Q: The target is a winged helix-turn-helix domain-containing protein from Acinetobacter baumannii: VIGIVSQNIDSPTNPVRFTHHKIQIHDLILDSATQTVVRAGNNIELPPIQFKLLKILMRQSPKVVTKQELMMELWGDEEPESDALRSHIYNLRKMVDKPFDPKLLHTVAGVGLKIALEDSAA

The starting antibody Fv, with heavy (HC) and light (LC) chains each numbered sequentially, is: VH: EVQLVESGGGVVQPGGSLRLSCVASGFSFRSTDMNWVRQAPGKGLEWVAFVGFGIDNKYYAESVRGRFTISRDDSKNTVFLQMDSLRPEDTAIYYCAKEPEVYDDDDDDSYLDHWGQGTLVTVSS VL: QSALTQPASVSGSPGQSITISCTGTSSEVGRLKVVSWYRQHPGEAPKAIIFDVSKRPSGISNRFSGSKFGNTASLTISGLQAEDEADYYCAAYGIGQRWLFGGGTKVTVL

The two are predicted to dock like this:
């Protein structure tokens, strides 16, 4: 959890232990201890699989996570319904990204997905 | 052509149960999220329930949570709404509505692009 | 009260333009990026006419256009025709729900 958080630095005023359960990228915050997600100040309710999907992407941010790695992390050796990952990505994007700016969830063609704050140059 | 055909509506007493069905054709059902939307007589539209494709991803309006169950059977291209503990305020036309098919990871069009004709549920004593 | 507010009715004469507003609360402003509009003639199912604020589904006349300014989405019908007489609903995602509909606007063609 700590390795993908952009700078959750300990300070004298910050209760250290429970901050290790929080990941924040820009205005997107995931808290494993409370199982909550906030985007741009809005609470977002996600099904358990989508929460885990988001957590995986945020932990690895800004690295690209391959679809094969996501499948293994979410289902291990189980065989999910065909198209399950595509469905979860579609719905996750609609819940945490499409209504908001900037976009944080990115498809990298031929490689996988990432969560990152990117500089949009026109 | 896209078709959504609802059935299973009828008259039922308060506390009763009904099961609605929506048979789909003319599109890739397995790539499509499905919704139920209802409209009480003379009133506006109210979203009721959602079921995602390829997964057990379900959402319900607060007014029906714990009483209604949405499900889908991809082998029959059919969406179901099991309605239990029915109340007079559940009286409405129930529409089955689809979202656009999702083929790519970055498809994100979001709206109810086709609707069925609806099936009437009347809950009265 | 309702998170998406529409006027109860709007009227216009044939050939004119009318605009229907759909105003979200401050907590819904970001979600207006996914606003869509539905037309419902009496006795019929709703039909989508605008999605993602301003896009038209295939087969929808360019007389229908959508826009957004601040926390208000708008549907404009130009060249008003008798068949445009119907109820119109805006919809967006609500917090904690998949869809949130406005209360509807009855359009009358005079």
């Amino acid at each position: 959890v700590i390795g993908i958080v952009s700078q959750n630095i300990d300070s004298p005023t910050n209760p250290v232990r429970f901050t290790h359960h929080k990941i924040q990228i820009h205005d997107l915050i995931l808290d494993s201890a409370t199982q909550t997600v906030v985007r741009a100040g809005n609470n977002i309710e996600l099904p358990p699989i989508q929460f885990k999907l988001l957590k995986i992407l945020m932990r690895q941010s800004p690295k690209v996570v391959t679809k094969q790695e996501l499948m293994m992390e979410l289902w291990g050796d189980e065989e999910p319904e065909s198209d399950a990952l595509r469905s979860h990505i579609y719905n996750l994007r609609k819940m945490v990204d499409k209504p908001f700016d900037p976009k944080l969830l990115h498809t990298v063609a031929g490689v996988g997905l990432k969560i990152a704050l990117e500089d949009s140059a026109a | 052509e896209v078709q959504l055909v609802e059935s299973g509506g009828g008259v039922v007493q308060p506390g009763g149960s009904l099961r609605l069905s929506c048979v789909a054709s003319g599109f890739s059902f397995r790539s499509t999220d499905m919704n139920w939307v209802r409209q009480a007589p003379g009133k506006g539209l109210e979203w009721v329930a959602f079921v995602g494709f390829g997964i057990d991803n379900k959402y319900y309006a607060e007014s029906v949570r714990g009483r209604f169950t949405i499900s889908r059977d991809d082998s029959k291209n059919t969406v179901f709404l099991q309605m239990d503990s029915l109340r007079p305020e559940d009286t409405a036309i129930y529409y089955c509505a689809k979202e656009p098919e999702v083929y790519d990871d970055d498809d994100d069009d979001s709206y109810l692009d086709h609707w069925g004709q609806g099936t009437l549920v009347t809950v009265s004593s | 009260q309702s998170a998406l507010t529409q006027p109860a009715s709007v009227s216009g004469s044939p050939g004119q333009s009318i605009t229907i507003s759909c105003t979200g609360t401050s907590s819904e402003v970001g979600r207006l990026k996914v606003v869509s509009w539905y037309r419902q003639h009496p006795g019929e199912a709703p039909k989508a006419i605008i999605f993602d604020v301003s896009k038209r589904p295939s087969g929808i006349s360019n007389r229908f256009s959508g826009s957004k300014f601040g926390n208000t989405a708008s549907l404009t019908i130009s060249g008003l025709q008798a068949e445009d007489e119907a109820d119109y609903y805006c919809a967006a995602y609500g917090i904690g729900q998949r869809w949130l509909f406005g209360g509807g606007t009855k359009v009358t063609v005079l």

A: All structures and binding effects here are computed predictions, not measurements.

Q: What does LC V34→Y do in the first round?

A: It is predicted to strengthen binding and becomes the template. Valine and tyrosine both rest against target K98, but the ring may cover the lysine's long side chain better. The gain comes despite LC D52 losing its salt bridge to that lysine.

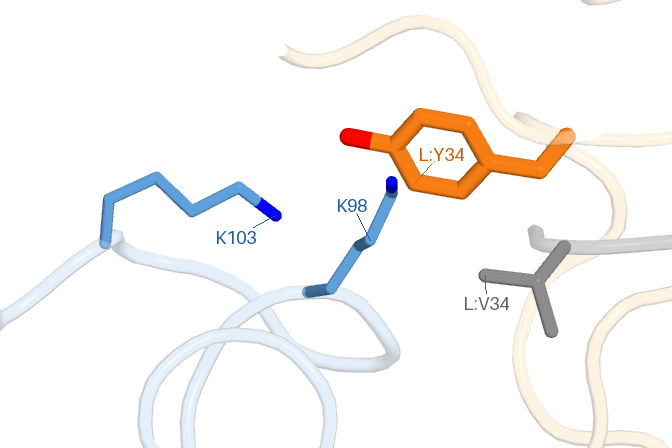
LC V34→Y with target K98 and K103, showing the old side chain in gray, the new in orange and target residues in blue. The close-ups each come from a single predicted structure, whose polar contacts are dashed; the text follows the consensus of the predictions, so the two can differ.

Q: Next, HC D104→Q with LC G96→W?

A: The modelled interaction gets weaker, so the template stays. HC 104 remains marginal, and the tryptophan only grazes target N43 and E45, much as glycine grazed M95. Elsewhere, LC R31 loses a salt bridge to target D101. Neither substitution can be blamed alone.

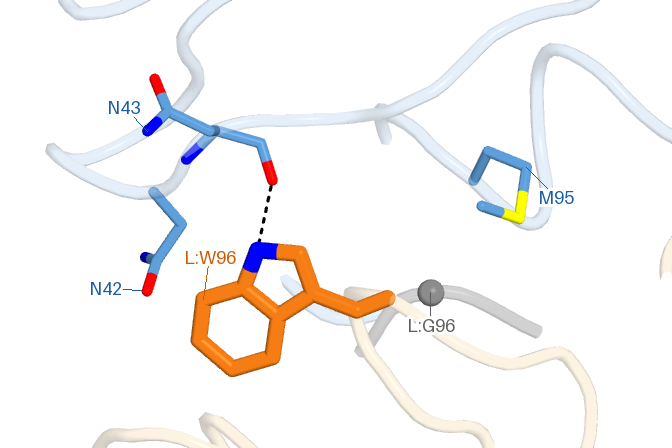
LC G96→W with target N42, N43 and M95.

Q: What about HC N57→Q?

A: Predicted binding is essentially unchanged, and it is not kept. The longer amide hydrogen-bonds to target Q50 and lies against N91, both of which asparagine hardly reached. However, HC D108 loses its salt bridge to target K98, which may offset this.

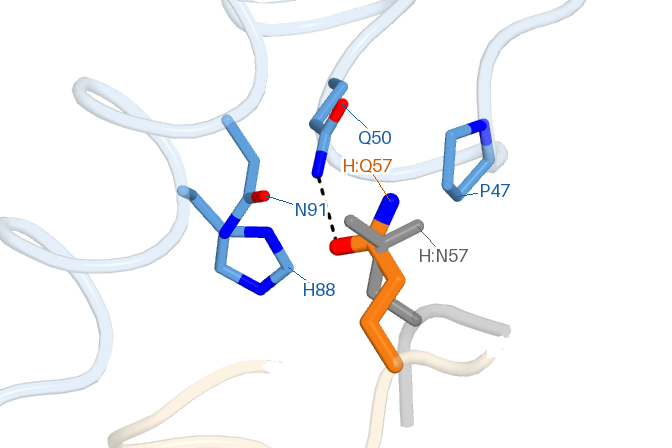
HC N57→Q with target P47, Q50, H88 and N91.

Q: And HC D109→N together with LC Y34→L?

A: That pair is a predicted loss and is dropped. Leucine gives up the tyrosine's contact with target K98 and only brushes P99. HC 109 has little contact either way, but loses a negative charge near that lysine. Either change could contribute.

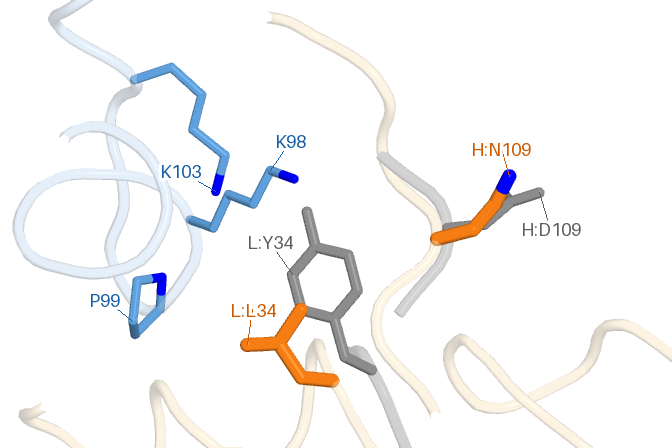
LC Y34→L and HC D109→N with target K98, P99 and K103.

Q: How does LC Y93→F fare?

A: It is computed to be favorable and joins the template. The CDR-L3 tyrosine lay against target K94, whereas phenylalanine contacts K98 as well. Without the hydroxyl, the ring may settle better against the hydrocarbon stretches of these lysines.

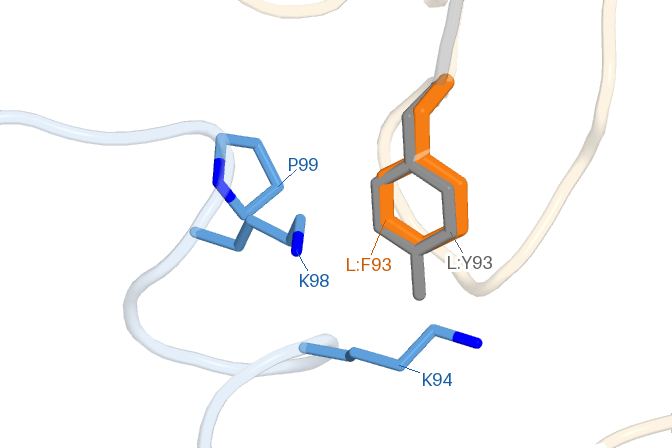
LC Y93→F with target K94, K98 and P99.

Q: What happens with HC G54→E and LC G96→N?

A: The modelled interaction gets stronger, and both carry forward. Each glycine had only slight contact. The asparagine hydrogen-bonds to the backbone of target N43 and E45 and touches M95, so a small amide seems to suit this loop. The glutamate meets target D83, an awkward pairing of like charges. The contacts point toward the asparagine, but its share is not isolated.

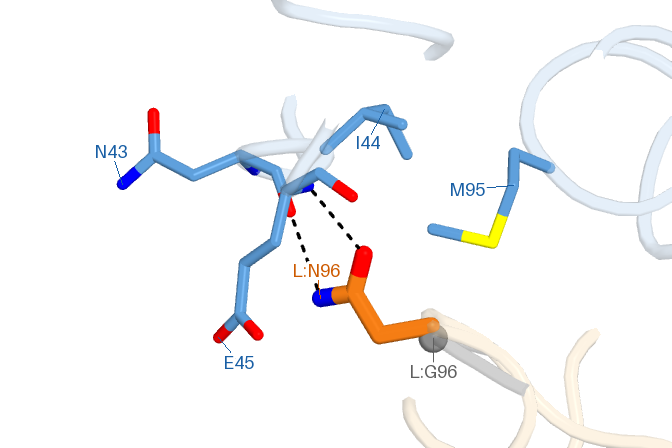
LC G96→N with target N43, I44, E45 and M95.

Q: Then HC I55→Y with LC F93→Y?

A: Together they are predicted to weaken binding, and the template stands. Isoleucine fitted against target A84, S87 and H88. Its replacement keeps only H88, and HC F53 loses its backbone hydrogen bond to target S87. LC Y93 retains the ring contacts and adds a hydrogen bond to target K94's backbone, but this reverses an earlier predicted gain, so both substitutions are suspect.

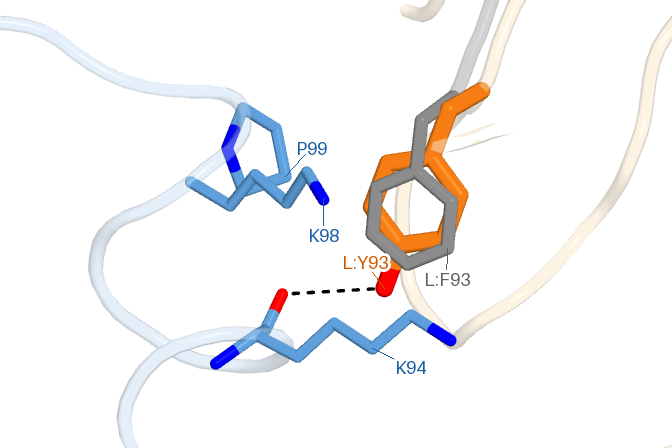
LC F93→Y with target K94, K98 and P99.

Q: What is the effect of LC K33→Q?

A: There is no clear predicted change, so lysine stays. It forms a salt bridge with target D101 but also sits near the like-charged K103. Glutamine hydrogen-bonds to both, plausibly removing an attraction and a repulsion together.

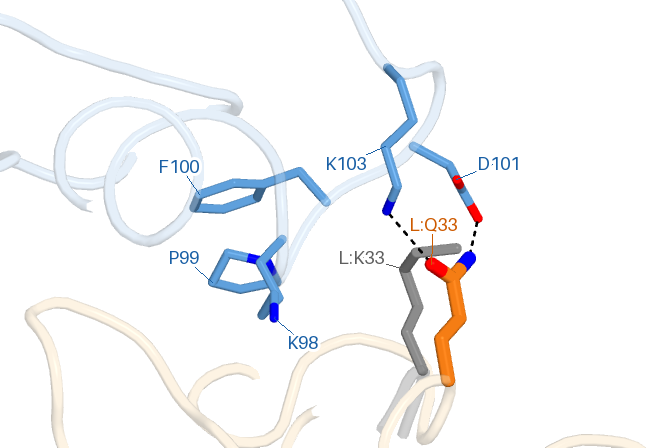
LC K33→Q with target K98, P99, F100, D101 and K103.

Q: How about HC D105→E, HC D106→H and LC G30→T?

A: The combination is computed to be unfavorable and is set aside. HC D105 forms salt bridges with target K67 and R93 and a hydrogen bond with T107. Of these, glutamate keeps only the K67 bridge, perhaps because it is too long. The histidine adds a hydrogen bond to target T107, while the threonine makes no lasting contact. The disrupted aspartate network is a likely cause, though not an isolated one.

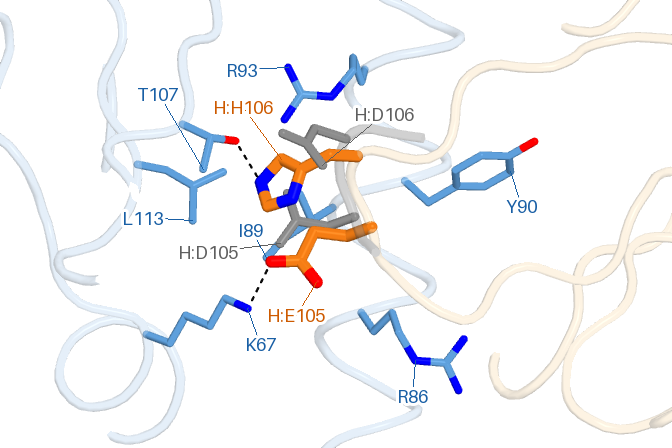
HC D105→E and HC D106→H with target K67, R86, I89, Y90, R93, T107 and L113.

Q: What comes of HC D33→Y with HC N57→I?

A: A large predicted loss, and neither is kept. The tyrosine lies against target Y90 and K94 and hydrogen-bonds to N91, but the aspartate's salt bridge to K94 is gone. Isoleucine turns a faint contact with target N91 into a closer one. The added contacts apparently fail to compensate.

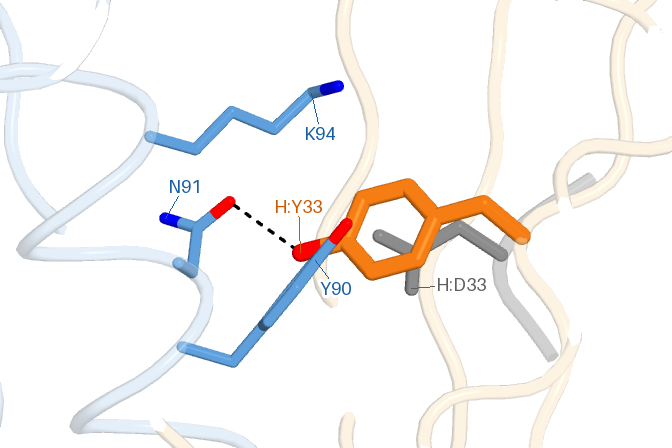
HC D33→Y with target Y90, N91 and K94.

Q: And HC D33→L alone?

A: The modelled interaction gets much weaker, so aspartate remains. Leucine touches target Y90 but cannot pair with K94. This single substitution shows that the position matters in itself, and both replacements suggest that it needs the negative charge.

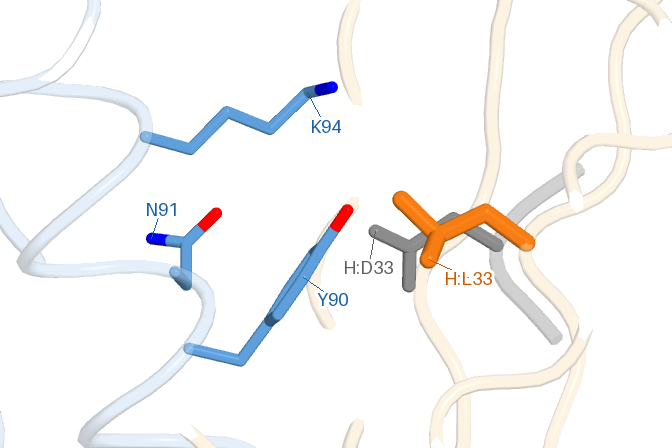
HC D33→L with target Y90, N91 and K94.

Q: What does LC K33→W do?

A: Predicted binding stays about level, and the template is unchanged. Tryptophan has no stable contact with the target, shedding both the D101 salt bridge and the closeness to K103. As with glutamine, this suggests that the lysine contributes little overall.

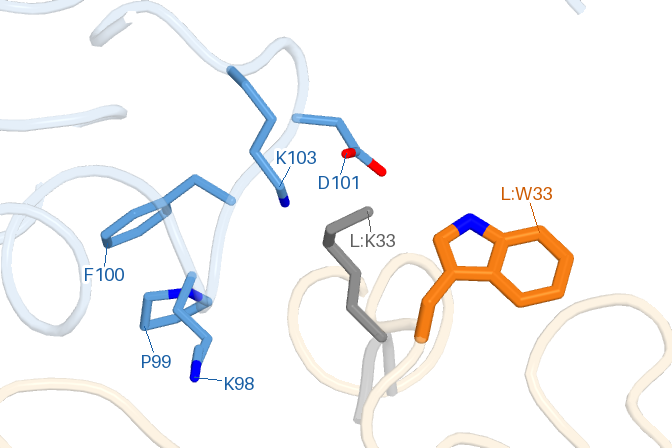
LC K33→W with target K98, P99, F100, D101 and K103.

Q: What about HC N57→Q, HC S110→T and LC Y34→H together?

A: They give a predicted gain, and all enter the template. The glutamine hydrogen-bonds to target Q50 and rests on P47, where asparagine scarcely reached. Threonine keeps serine's contact with target K98 and adds a hydrogen bond, while histidine maintains a ring against that lysine. Nearby, LC Q97 gains a hydrogen bond to target N91. The glutamine alone made no clear difference on an earlier template, and the credit cannot be divided here.

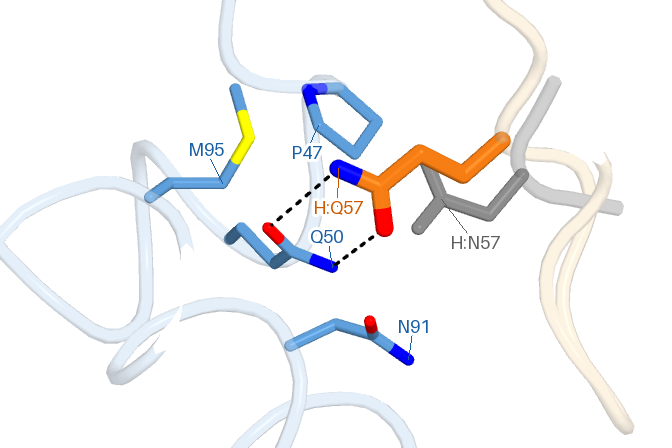
HC N57→Q with target P47, Q50, N91 and M95.

Q: And HC S31→P with HC Y59→K?

A: Binding is predicted to weaken, so both are discarded. Proline, like serine, only skims target R86. Lysine preserves the tyrosine's contacts with target M95 and the E45 backbone, and even adds a salt bridge to E45. These contacts do not explain the loss, though elsewhere LC F93 leaves target P99 and LC Q97 loses a hydrogen bond to target K94.

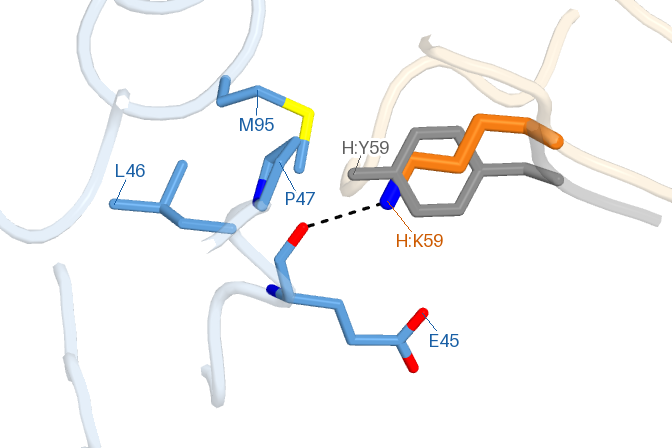
HC Y59→K with target E45, L46, P47 and M95.

Q: Which design is best overall?

A: The template from round 13, whose modelled interaction is much stronger than the starting design's. It carries HC G54→E, N57→Q and S110→T, with LC Y34→H following the earlier V34→Y, plus LC Y93→F and G96→N: VH: EVQLVESGGGVVQPGGSLRLSCVASGFSFRSTDMNWVRQAPGKGLEWVAFVGFEIDQKYYAESVRGRFTISRDDSKNTVFLQMDSLRPEDTAIYYCAKEPEVYDDDDDDTYLDHWGQGTLVTVSS VL: QSALTQPASVSGSPGQSITISCTGTSSEVGRLKHVSWYRQHPGEAPKAIIFDVSKRPSGISNRFSGSKFGNTASLTISGLQAEDEADYYCAAFGINQRWLFGGGTKVTVL

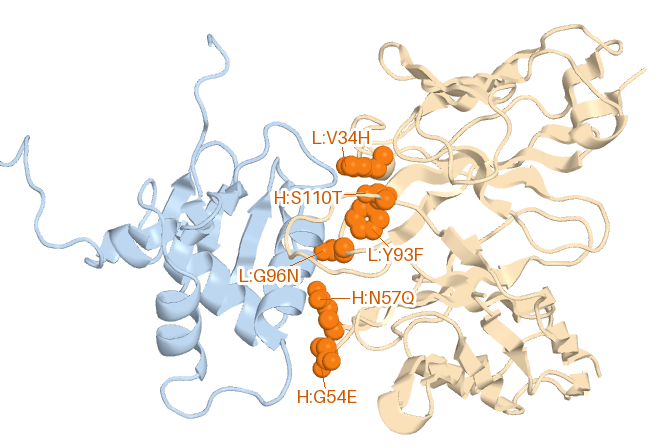
The whole final complex, with the target in pale blue, the binder in pale orange and side chains that differ from the start as orange spheres.

Q: What does this target want from a binder?

A: The predictions favor acidic side chains facing its basic residues. HC D33 has the clearest support and, with HC E99, pairs with target K94. HC D105 bridges target K67 and R93, and HC D108 meets target K98.

They also favor rings against the target's lysines: phenylalanine at LC 93, and tyrosine or histidine at LC 34. HC F53 and the branched HC I55 cover the target helix around S87. Neutral polar groups complete the interface, with LC N96 on the target's N43 to E45 backbone, HC Q57 at target Q50 and HC T110 at target K98, although these gave predicted gains only in combinations. LC 33 tolerates quite different side chains.

Above all, the predictions argue against trading HC D33 for a hydrophobic or aromatic residue. More tentatively, they discourage lengthening HC D105, placing bulky rings at HC 55 or LC 96, and using leucine at LC 34. An added hydrogen bond or salt bridge does not by itself ensure a predicted gain.